# Mutating a minibinder against a pyridoxamine 5'-phosphate oxidase family protein

The target is a pyridoxamine 5'-phosphate oxidase family protein from Catalimonadaceae.

Target sequence: MTGSLTDYQINTLLASQLVGRLGCGSQEELYVVPIIYAFDSPYLYSHTREGTKITLMRKHTKVCVQIDQIDNLANWRSVIVWGRFEELSGNEAESGLRLLKNRLYPLITSQYSQSLLDLKAEDMNRSSQTPEVLYRIRIERQSGRFEKS

Starting binder sequence: MSFYDTLIAQLDTLLELVRKSSKLSPRERAKLIDIAEELKQYVRRAKDNGESPDSPETRELIRDIEILIYMVYDYI

Structure prediction before any mutation:
Amino acid sequence: MTGSLTDYQINTLLASQLVGRLGCGSQEELYVVPIIYAFDSPYLYSHTREGTKITLMRKHTKVCVQIDQIDNLANWRSVIVWGRFEELSGNEAESGLRLLKNRLYPLITSQYSQSLLDLKAEDMNRSSQTPEVLYRIRIERQSGRFEKS
Amino acid sequence: MSFYDTLIAQLDTLLELVRKSSKLSPRERAKLIDIAEELKQYVRRAKDNGESPDSPETRELIRDIEILIYMVYDYI
């Protein structure tokens, strides 16, 4: 059976997952990369180093993010959100970081993924010269599909 | 090409990116390589043992690889 997810089911999936796939850019350049995020309606919060995705999002703020849970080819849920990039600074960046630490990091239980987050956390704490960017995506529209056997 | 061979190919691609990047510190490079190699060993053991691709353990492994992909692209 396949179908569309309700808004409640979409929000439940967004709250439960760790990784999304960010689509950003323009007609001249499309860029798709993974992100880690925390959902706090109507926002997806994330952080990143300076680089291609931030450069593109600063130029063109309309973005999308795909999030899924795929158990197998007959049992899956997939959501696309469309929204706008908002770069955070000052108190908003501080609040966004606390939200990530409180909502995203506890969902990451594997020793391998914890080691990756520890590396990233050390860089953020040690260096004011490391160009970490706190940002959020304000969700403007969402759509979800599923298959269940 | 098996499901596990696809995961190994993804990890090999990530290792190549990490080794070639000029934007990583020696510490960052070493850490990313260590984790990628450990995940690759895990995938090889799963393949050799005939583990089911549908298992909760395999879903966690896929998530670990996705977070590694995130970190590599975030850092390079």
């Amino acid at each position: 059976m396949t179908g569309s997810l309700t808004d409640y089911q979409i929000n439940t999936l967004l709250a439960s997952q760790l990784v999304g796939r960010l689509g950003c850019g323009s007609q001249e350049e499309l860029y798709v990369v993974p992100i880690i995020y925390a959902f706090d309606s109507p926002y997806l919060y994330s952080h990143t180093r300076e680089g291609t995705k931030i450069t593109l999002m600063r130029k063109h703020t309309k973005v999308c993010v795909q999030i899924d849970q795929i158990d197998n080819l007959a049992n899956w849920r997939s959501v696309i959100v469309w929204g706008r990039f908002e770069e955070l600074s000052g108190n908003e960046a501080e609040s966004g970081l606390r939200l990530l630490k409180n909502r995203l990091y506890p969902l990451i239980t594997s020793q391998y993924s914890q080691s990756l987050l520890d590396l990233k956390a050390e860089d953020m704490n040690r260096s004011s010269q490391t160009p970490e960017v706190l940002y959020r995506i304000r969700i403007e529209r969402q759509s979800g599909r599923f298959e269940k056997s | 090409m098996s499901f596990y061979d696809t995961l190994i190919a993804q990890l090999d691609t990530l290792l190549e990116l990490v080794r070639k990047s000029s934007k990583l510190s020696p510490r960052e490079r070493a850490k990313l390589i260590d984790i990628a190699e450990e995940l690759k060993q895990y995938v090889r053991r799963a393949k050799d043992n005939g583990e089911s691709p549908d298992s909760p353990e395999t879903r966690e492994l896929i998530r670990d690889i996705e977070i590694l992909i995130y970190m590599v692209y975030d850092y390079i």

All structures and binding changes described here are computational predictions, not experimental observations.

## Glu28Asp and Tyr70Glu

The starting binder serves as the first baseline. Its Glu28, in helix 2, forms a salt bridge with target Arg49. Its Tyr70, in helix 3, lies against target Pro34, Ile35 and Ile36 and hydrogen-bonds to His47 and Lys120.

Together, Glu28Asp and Tyr70Glu are predicted to be strongly deleterious, so the baseline stands. No reliable bound arrangement emerges. Replacing an aromatic ring with a charge on a nonpolar surface is a plausible cause, although shortening residue 28 may contribute.

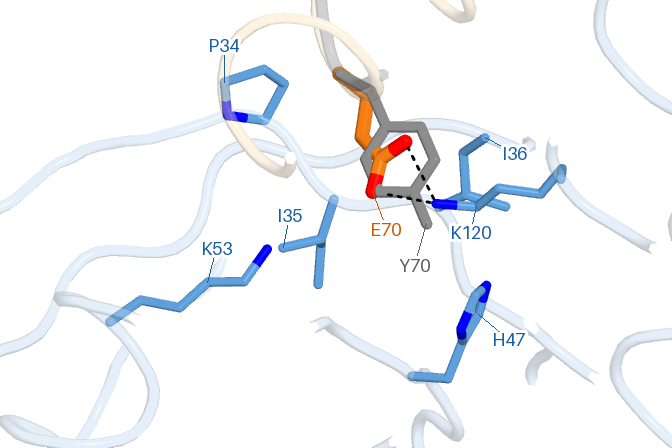
Tyr70Glu, with the old side chain in gray, the new one in orange, and target Pro34, Ile35, Ile36, His47 and Lys120 in blue. These views use one predicted model apiece and draw its polar contacts as dashes; the text goes by what most predictions agree on, which may be fewer bonds.

## Asp64Ser

Binder Asp64, in helix 3, hydrogen-bonds to target Ser110 and Ser113 and rests against Tyr112. Mutation to serine is predicted to be strongly deleterious and is discarded. The binder's placement becomes uncertain, perhaps because a short, neutral hydroxyl cannot replace a carboxylate as the partner of these target serines.

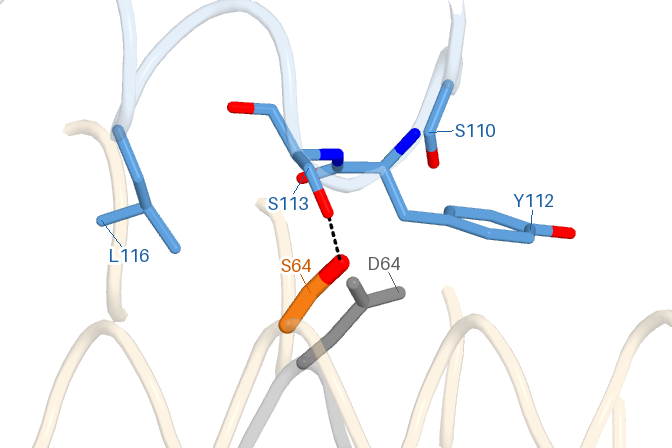
Asp64Ser beside target Ser110, Tyr112 and Ser113.

## Asp74Ser

Near the end of helix 3, binder Asp74 forms salt bridges with target Lys53 and Lys120 and hydrogen-bonds to Thr48 and the Arg49 backbone. A serine here is predicted to be highly deleterious and is not kept. The complex has no dependable geometry, which suggests that this lysine-lined site needs a negative charge.

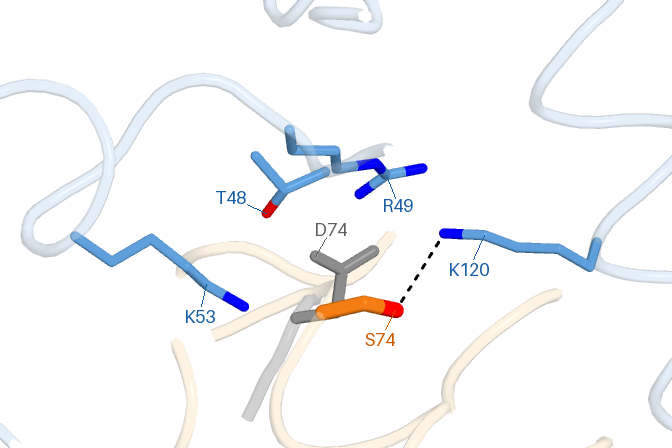
Asp74Ser among target Thr48, Arg49, Lys53 and Lys120.

## Glu66Pro

This variant puts proline in place of binder Glu66, which pairs with target Arg21. The predicted effect is strongly deleterious, and glutamate stays. The binder cannot be positioned with confidence. Besides removing the charge, proline lacks the amide hydrogen needed for helical hydrogen bonding and probably distorts helix 3.

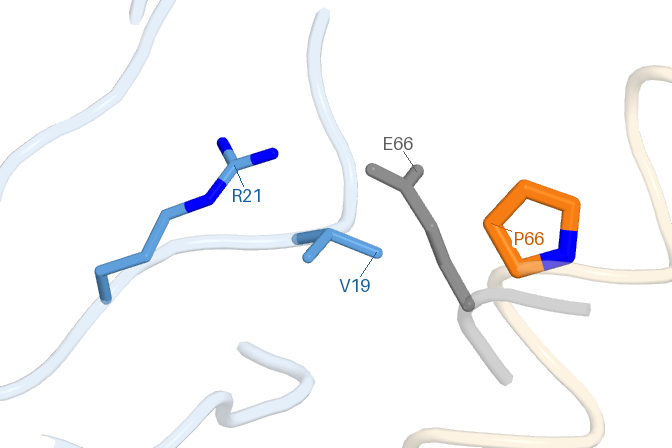
Glu66Pro near target Val19 and Arg21.

## Asp64Glu

Asp64Glu adds a methylene group to the binder side chain that engages target Ser110 and Ser113. It is predicted to be severely deleterious and is dropped. No convincing binding mode remains. Because the charge is conserved, the site apparently depends on the exact reach of aspartate.

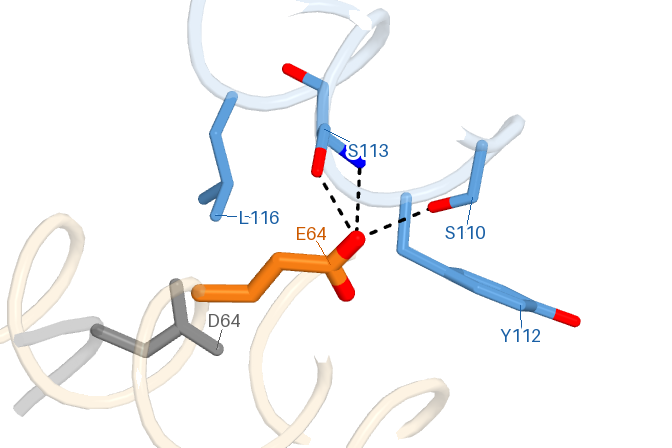
Asp64Glu with target Ser110, Tyr112, Ser113 and Leu116.

## Arg27Glu and Glu38Met

Both mutations lie in binder helix 2, where Arg27 forms a salt bridge with target Glu122, close to Arg126, and binder Glu38 touches target Tyr112.

The pair is predicted to be deleterious and is set aside. Met38 still meets the tyrosine, but Glu27 has no lasting partner, and binder Ile35 loses target Ser115. Reversing the charge beside an acidic target residue is a likely cost, though neither mutation is tested alone.

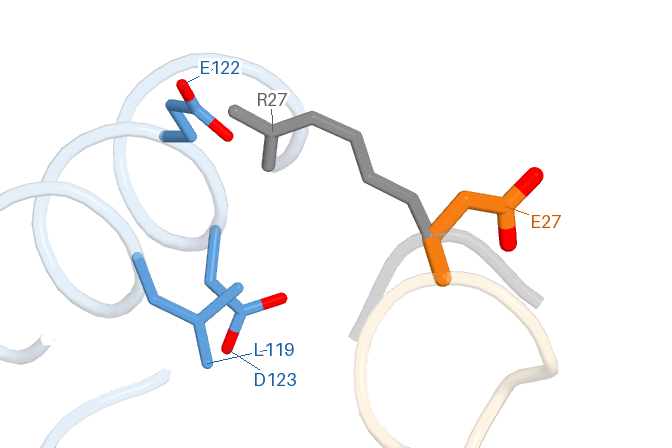
Arg27Glu near target Leu119, Glu122 and Asp123.

## Asp74Glu and Tyr75Glu

Glutamate replaces both binder Asp74, the partner of target Lys53 and Lys120, and binder Tyr75, which lies against target Arg49 and hydrogen-bonds to Asp123.

This variant is predicted to be strongly deleterious, leaving the baseline unchanged. Its contacts cannot be reliably assigned. The longer acid at position 74 may fit poorly, and the acid at position 75 may repel target Asp123 while giving up aromatic packing.

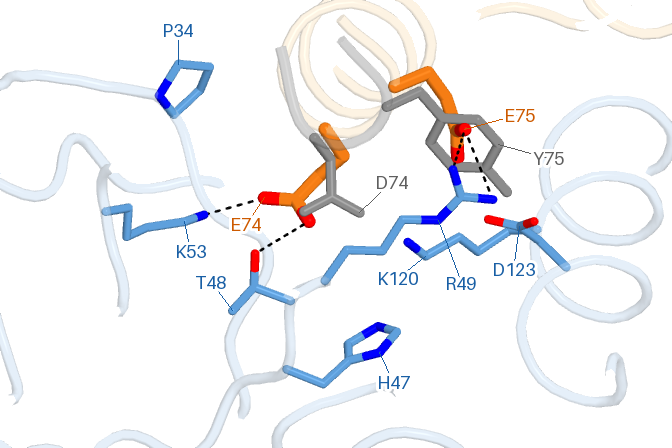
Asp74Glu and Tyr75Glu with target Thr48, Arg49, Lys53, Lys120 and Asp123.

## Asp48Ala and Ile69Glu

Binder Asp48, in helix 2, makes no persistent contact with the target, while Ile69, in helix 3, touches target Pro34.

The combination of Asp48Ala and Ile69Glu is predicted to be beneficial and becomes the baseline. Glu69 keeps the proline contact and adds a salt bridge to target Arg21. Elsewhere, binder Glu60 gains a hydrogen bond to the target Ser110 backbone, and binder Ile35 loses target Ser115. The new charge pair is an appealing explanation, but Ala48, though also without a target partner, could help by stabilizing its helix.

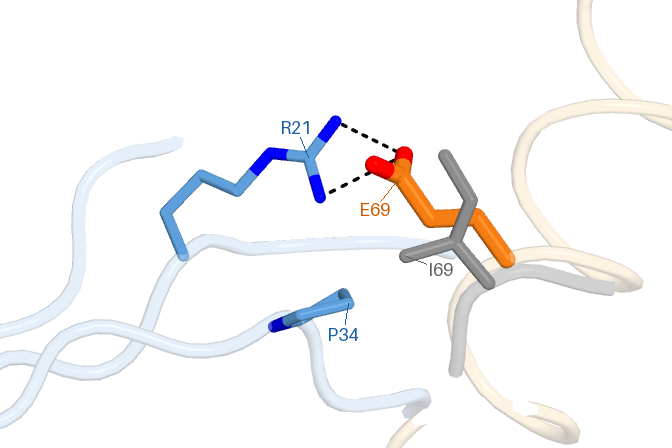
Ile69Glu beside target Arg21 and Pro34.

## Ile35Val and Arg63Leu

In this baseline, binder Ile35 in helix 2 contacts target Tyr112 and Leu116, and binder Arg63 in helix 3 contacts target Leu18.

Ile35Val with Arg63Leu is predicted to be beneficial, and both are carried forward. Val35 retains only Leu116, Leu63 stays against Leu18, and binder Tyr73 now reaches target Val33. Binder Glu60 loses its recent hydrogen bond, and binder Met71 loses target Leu119. Leucine plausibly suits a nonpolar neighbor better than arginine does, although the two mutations' effects cannot be separated.

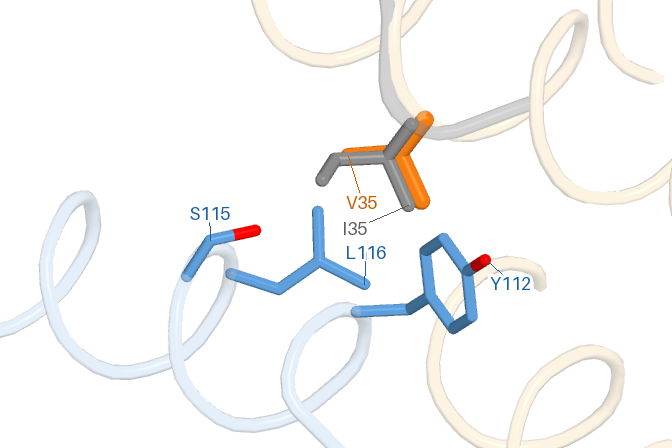
Ile35Val near target Tyr112, Ser115 and Leu116.

## Leu63Val and Ile67Asn

Binder Leu63 meets target Leu18, and one helical turn away, binder Ile67 sits against target Ile108 and Ser113. Changing them to valine and asparagine is predicted to be strongly deleterious, so neither change is retained. The model finds no well-defined complex. Asparagine may place an unsatisfied polar group in the interface, and both new residues favor helices less than those they replace.

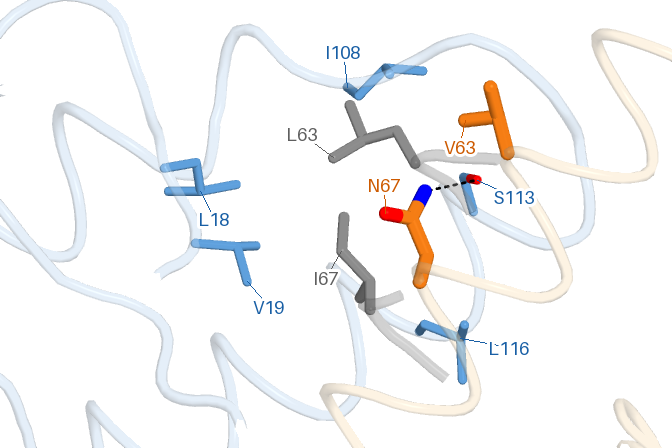
Leu63Val and Ile67Asn with target Leu18, Val19, Ile108 and Ser113.

## Arg27Ser and Asp64His

Binder Arg27 now pairs with target Asp123, while binder Asp64 still hydrogen-bonds to target Ser110 and Ser113.

The prediction for Arg27Ser with Asp64His is strongly deleterious, and the baseline holds. Ser27 has no stable contact, and His64 lies against target Tyr112 and Leu116 without bonding to the serines. Helix 2 gains contacts with target Ser115, Leu119 and Glu122, but binder Glu38 and Leu39 leave Tyr112. As with the other position 64 variants, loss of the aspartate's hydrogen bonds probably matters.

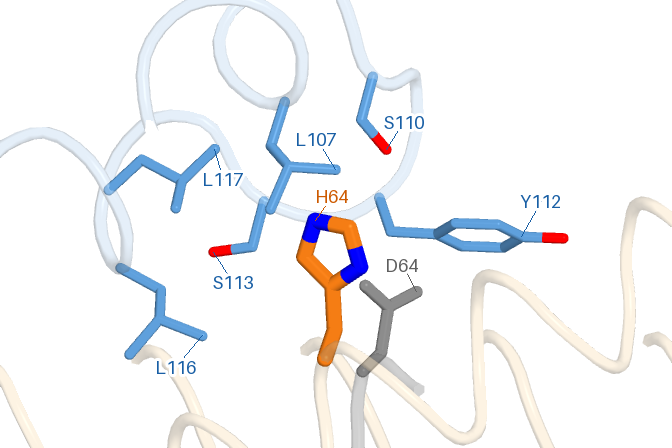
Asp64His among target Ser110, Tyr112, Ser113 and Leu116.

## Glu69Asn and Tyr70Asp

Binder Glu69 contacts target Arg21 and Pro34. Its neighbor Tyr70 covers target Pro34 through Ile36, touches Lys120 and hydrogen-bonds to the His47 backbone.

Glu69Asn with Tyr70Asp is predicted to be highly deleterious and is rejected. Asn69 loses the salt bridge and only grazes Pro34. Asp70 touches Ile35 and Ile36, bonds to the Ile36 backbone and pairs with Lys120. These new polar interactions apparently cannot make up for the lost ring and Arg21 pairing.

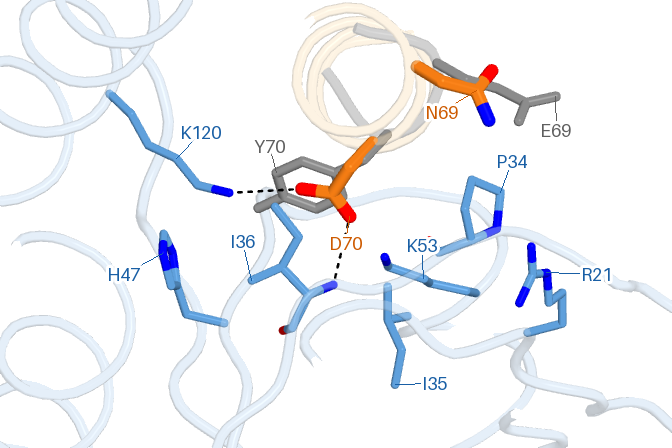
Glu69Asn and Tyr70Asp with target Arg21, Pro34, Ile35, Ile36 and Lys120.

## Asp74Lys

This mutation reverses the charge of binder Asp74, which pairs with target Lys53 and Lys120 but also lies near the acidic Glu132.

It is predicted to be strongly deleterious, and aspartate remains. Lys74 forms a salt bridge with Glu132 but forfeits the lysine pairings and the hydrogen bonds to target Thr48 and Arg49. Binder Ile67, Tyr70 and Met71 also lose some packing. Relieving a repulsion seems to be worth much less than the network it disrupts.

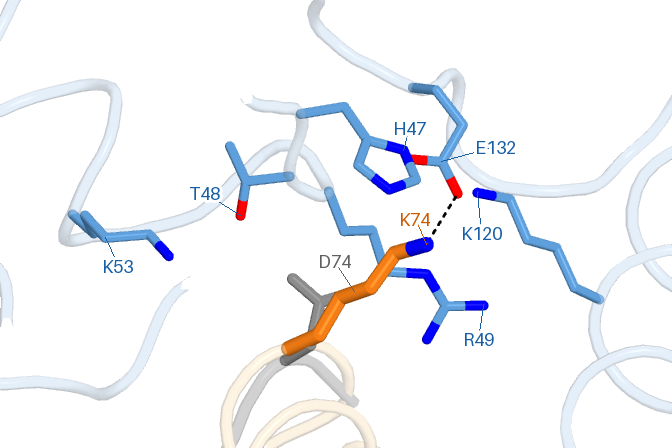
Asp74Lys among target Thr48, Lys53, Lys120 and Glu132.

## Ile67Val and Tyr75Phe

Ile67Val trims the binder side chain that touches target Ile108 and Ser113. Tyr75Phe removes the binder hydroxyl that bonds to target Asp123.

Together they are predicted to be deleterious and are not adopted. Val67 keeps Ser113 but no longer reaches Ile108, and Phe75 lies against target Arg49 and Leu119 without the hydrogen bond. Either loss could account for the result.

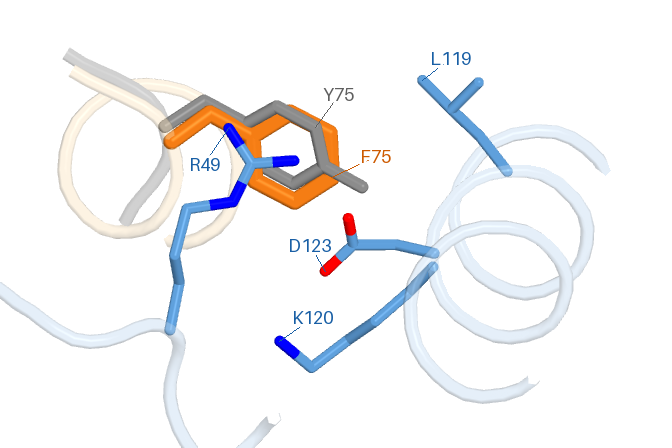
Tyr75Phe beside target Arg49, Leu119 and Asp123.

## Glu69Val and Tyr70Pro

Valine replaces binder Glu69, the partner of target Arg21, and proline replaces binder Tyr70 on the target strand from Pro34 to Ile36.

A strongly deleterious effect is predicted, and the baseline is unchanged. Val69 touches Pro34, and Pro70 contacts the same strand and target Val19. However, the Arg21 salt bridge and the bond to the target His47 backbone disappear, and contacts shift around binder Asp64 and Ile67. Proline may also bend helix 3.

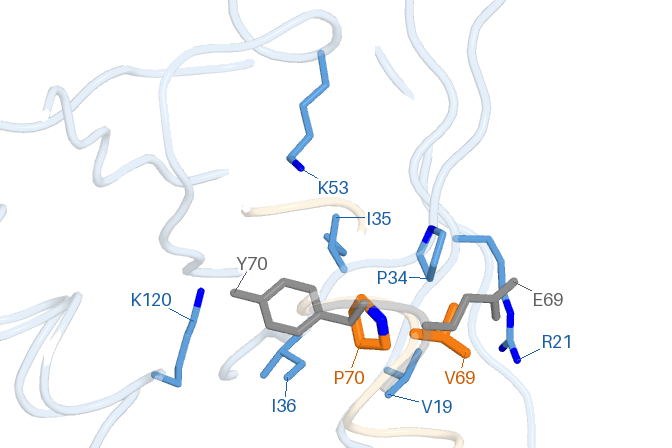
Glu69Val and Tyr70Pro with target Val19, Arg21, Pro34, Ile35 and Ile36.

## Glu38Lys and Met71Val

Binder Glu38 rests on target Tyr112, and binder Met71, in helix 3, touches target Leu116 and Lys120.

Glu38Lys with Met71Val is predicted to be neutral, so the baseline is kept. Lys38 still meets Tyr112, Val71 retains only Lys120, and binder Tyr75 gains target Leu119. Position 38 may simply supply an aliphatic stem for packing, whatever its charge, although opposing effects of the two mutations could cancel.

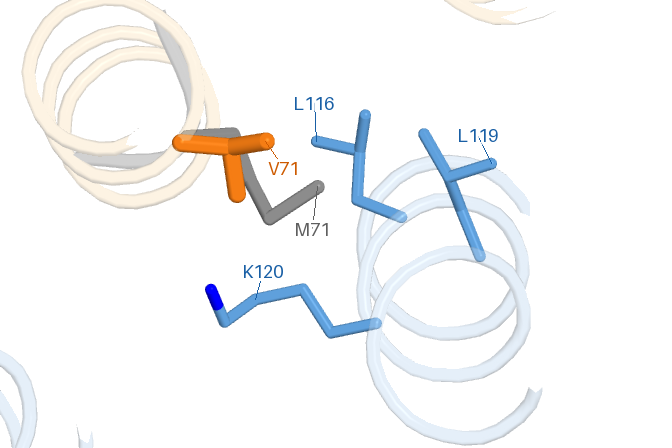
Met71Val near target Leu116, Leu119 and Lys120.

## Val35Ala and Arg45Tyr

In helix 2, binder Val35 contacts target Leu116, while binder Arg45 only brushes target Tyr112.

The variant carrying Val35Ala and Arg45Tyr is predicted to be deleterious and is discarded. Ala35 still touches Leu116, Tyr45 finds no consistent partner, and binder Asp64 loses its packing against Tyr112. Alanine may fill the space less well, but the contacts do not clearly explain the outcome.

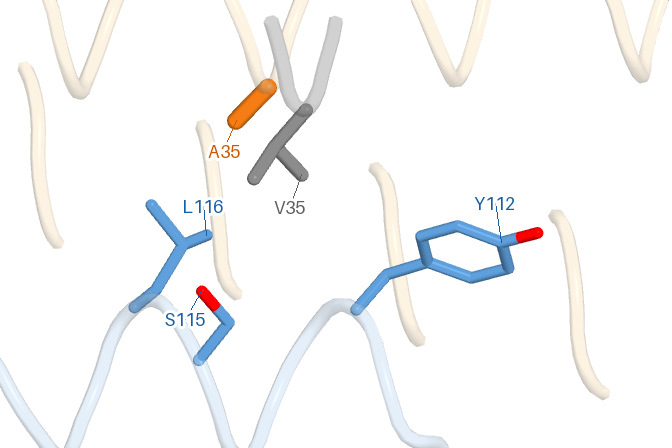
Val35Ala beside target Tyr112, Ser115 and Leu116.

## Glu28Gln

Binder Glu28 forms a salt bridge with target Arg49 and also sits close to the negatively charged target Asp123. Glutamine is similar in size but uncharged.

The mutation is predicted to be beneficial and joins the baseline. Gln28 gives up the salt bridge and hydrogen-bonds to Asp123, while binder Tyr75 gains contact with target Leu119. The amide can donate a hydrogen bond where the carboxylate was probably repelled, which appears to outweigh the lost charge pair.

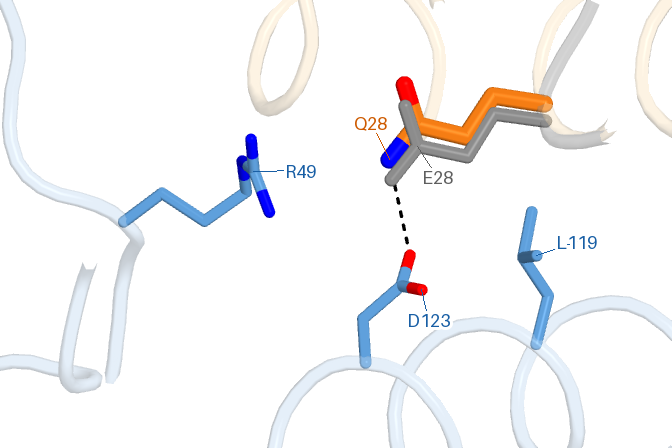
Glu28Gln with target Arg49, Leu119 and Asp123.

## Tyr42Ala

Binder Tyr42, in helix 2, lies against target Tyr112. Truncating it to alanine is predicted to be neutral, and the baseline keeps tyrosine. Ala42 scarcely reaches Tyr112, suggesting that this aromatic contact contributes little.

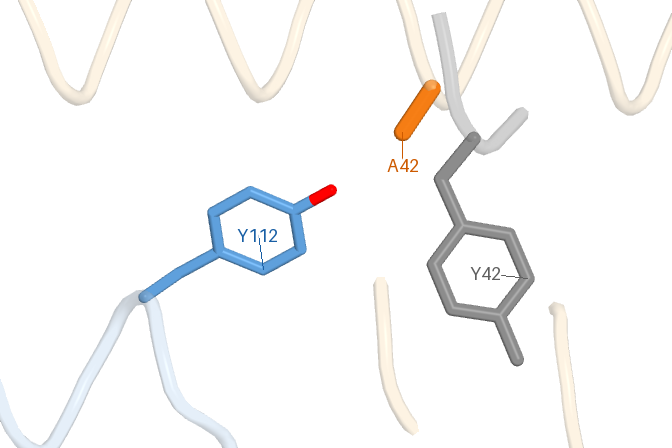
Tyr42Ala beside target Tyr112.

## The resulting design

The best design carries Glu28Gln, Ile35Val, Asp48Ala, Arg63Leu and Ile69Glu. This set is predicted to be strongly beneficial relative to the starting binder, and the interface is modelled with confidence.

Final binder sequence: MSFYDTLIAQLDTLLELVRKSSKLSPRQRAKLIDVAEELKQYVRRAKANGESPDSPETRELILDIEILEYMVYDYI

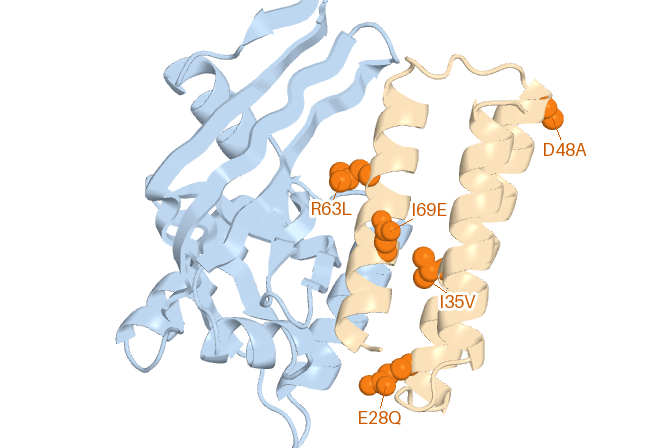
The final complex, with the target in pale blue, the binder in pale orange and the side chains that differ from the start as orange spheres.

## What the target asks of a binder

The predictions favor an interface carried by binder helix 3. Aspartate is preferred at position 64, facing target Ser110 and Ser113, and at position 74, facing target Lys53 and Lys120. Single mutations support both preferences. Paired mutations point less directly to tyrosine at 70 against target Pro34 to Ile36, isoleucine at 67 against target Ile108, and tyrosine at 75 bonding to target Asp123.

Around this core, the favored designs have leucine at 63 beside target Leu18, glutamate at 69 beside target Arg21, and valine at 35 against target Leu116. The target's acidic Glu122 and Asp123 suit a neutral hydrogen-bond donor at binder position 28 and probably arginine at 27. Binder position 42 appears tolerant, as may be 38 and 71.

The predictions disfavor proline within helix 3, changes in the length or charge of its key aspartates, and acids in place of Tyr70 or Tyr75. They also caution against judging a salt bridge in isolation, since its value appears to depend on the neighboring charges and on the packing given up to form it.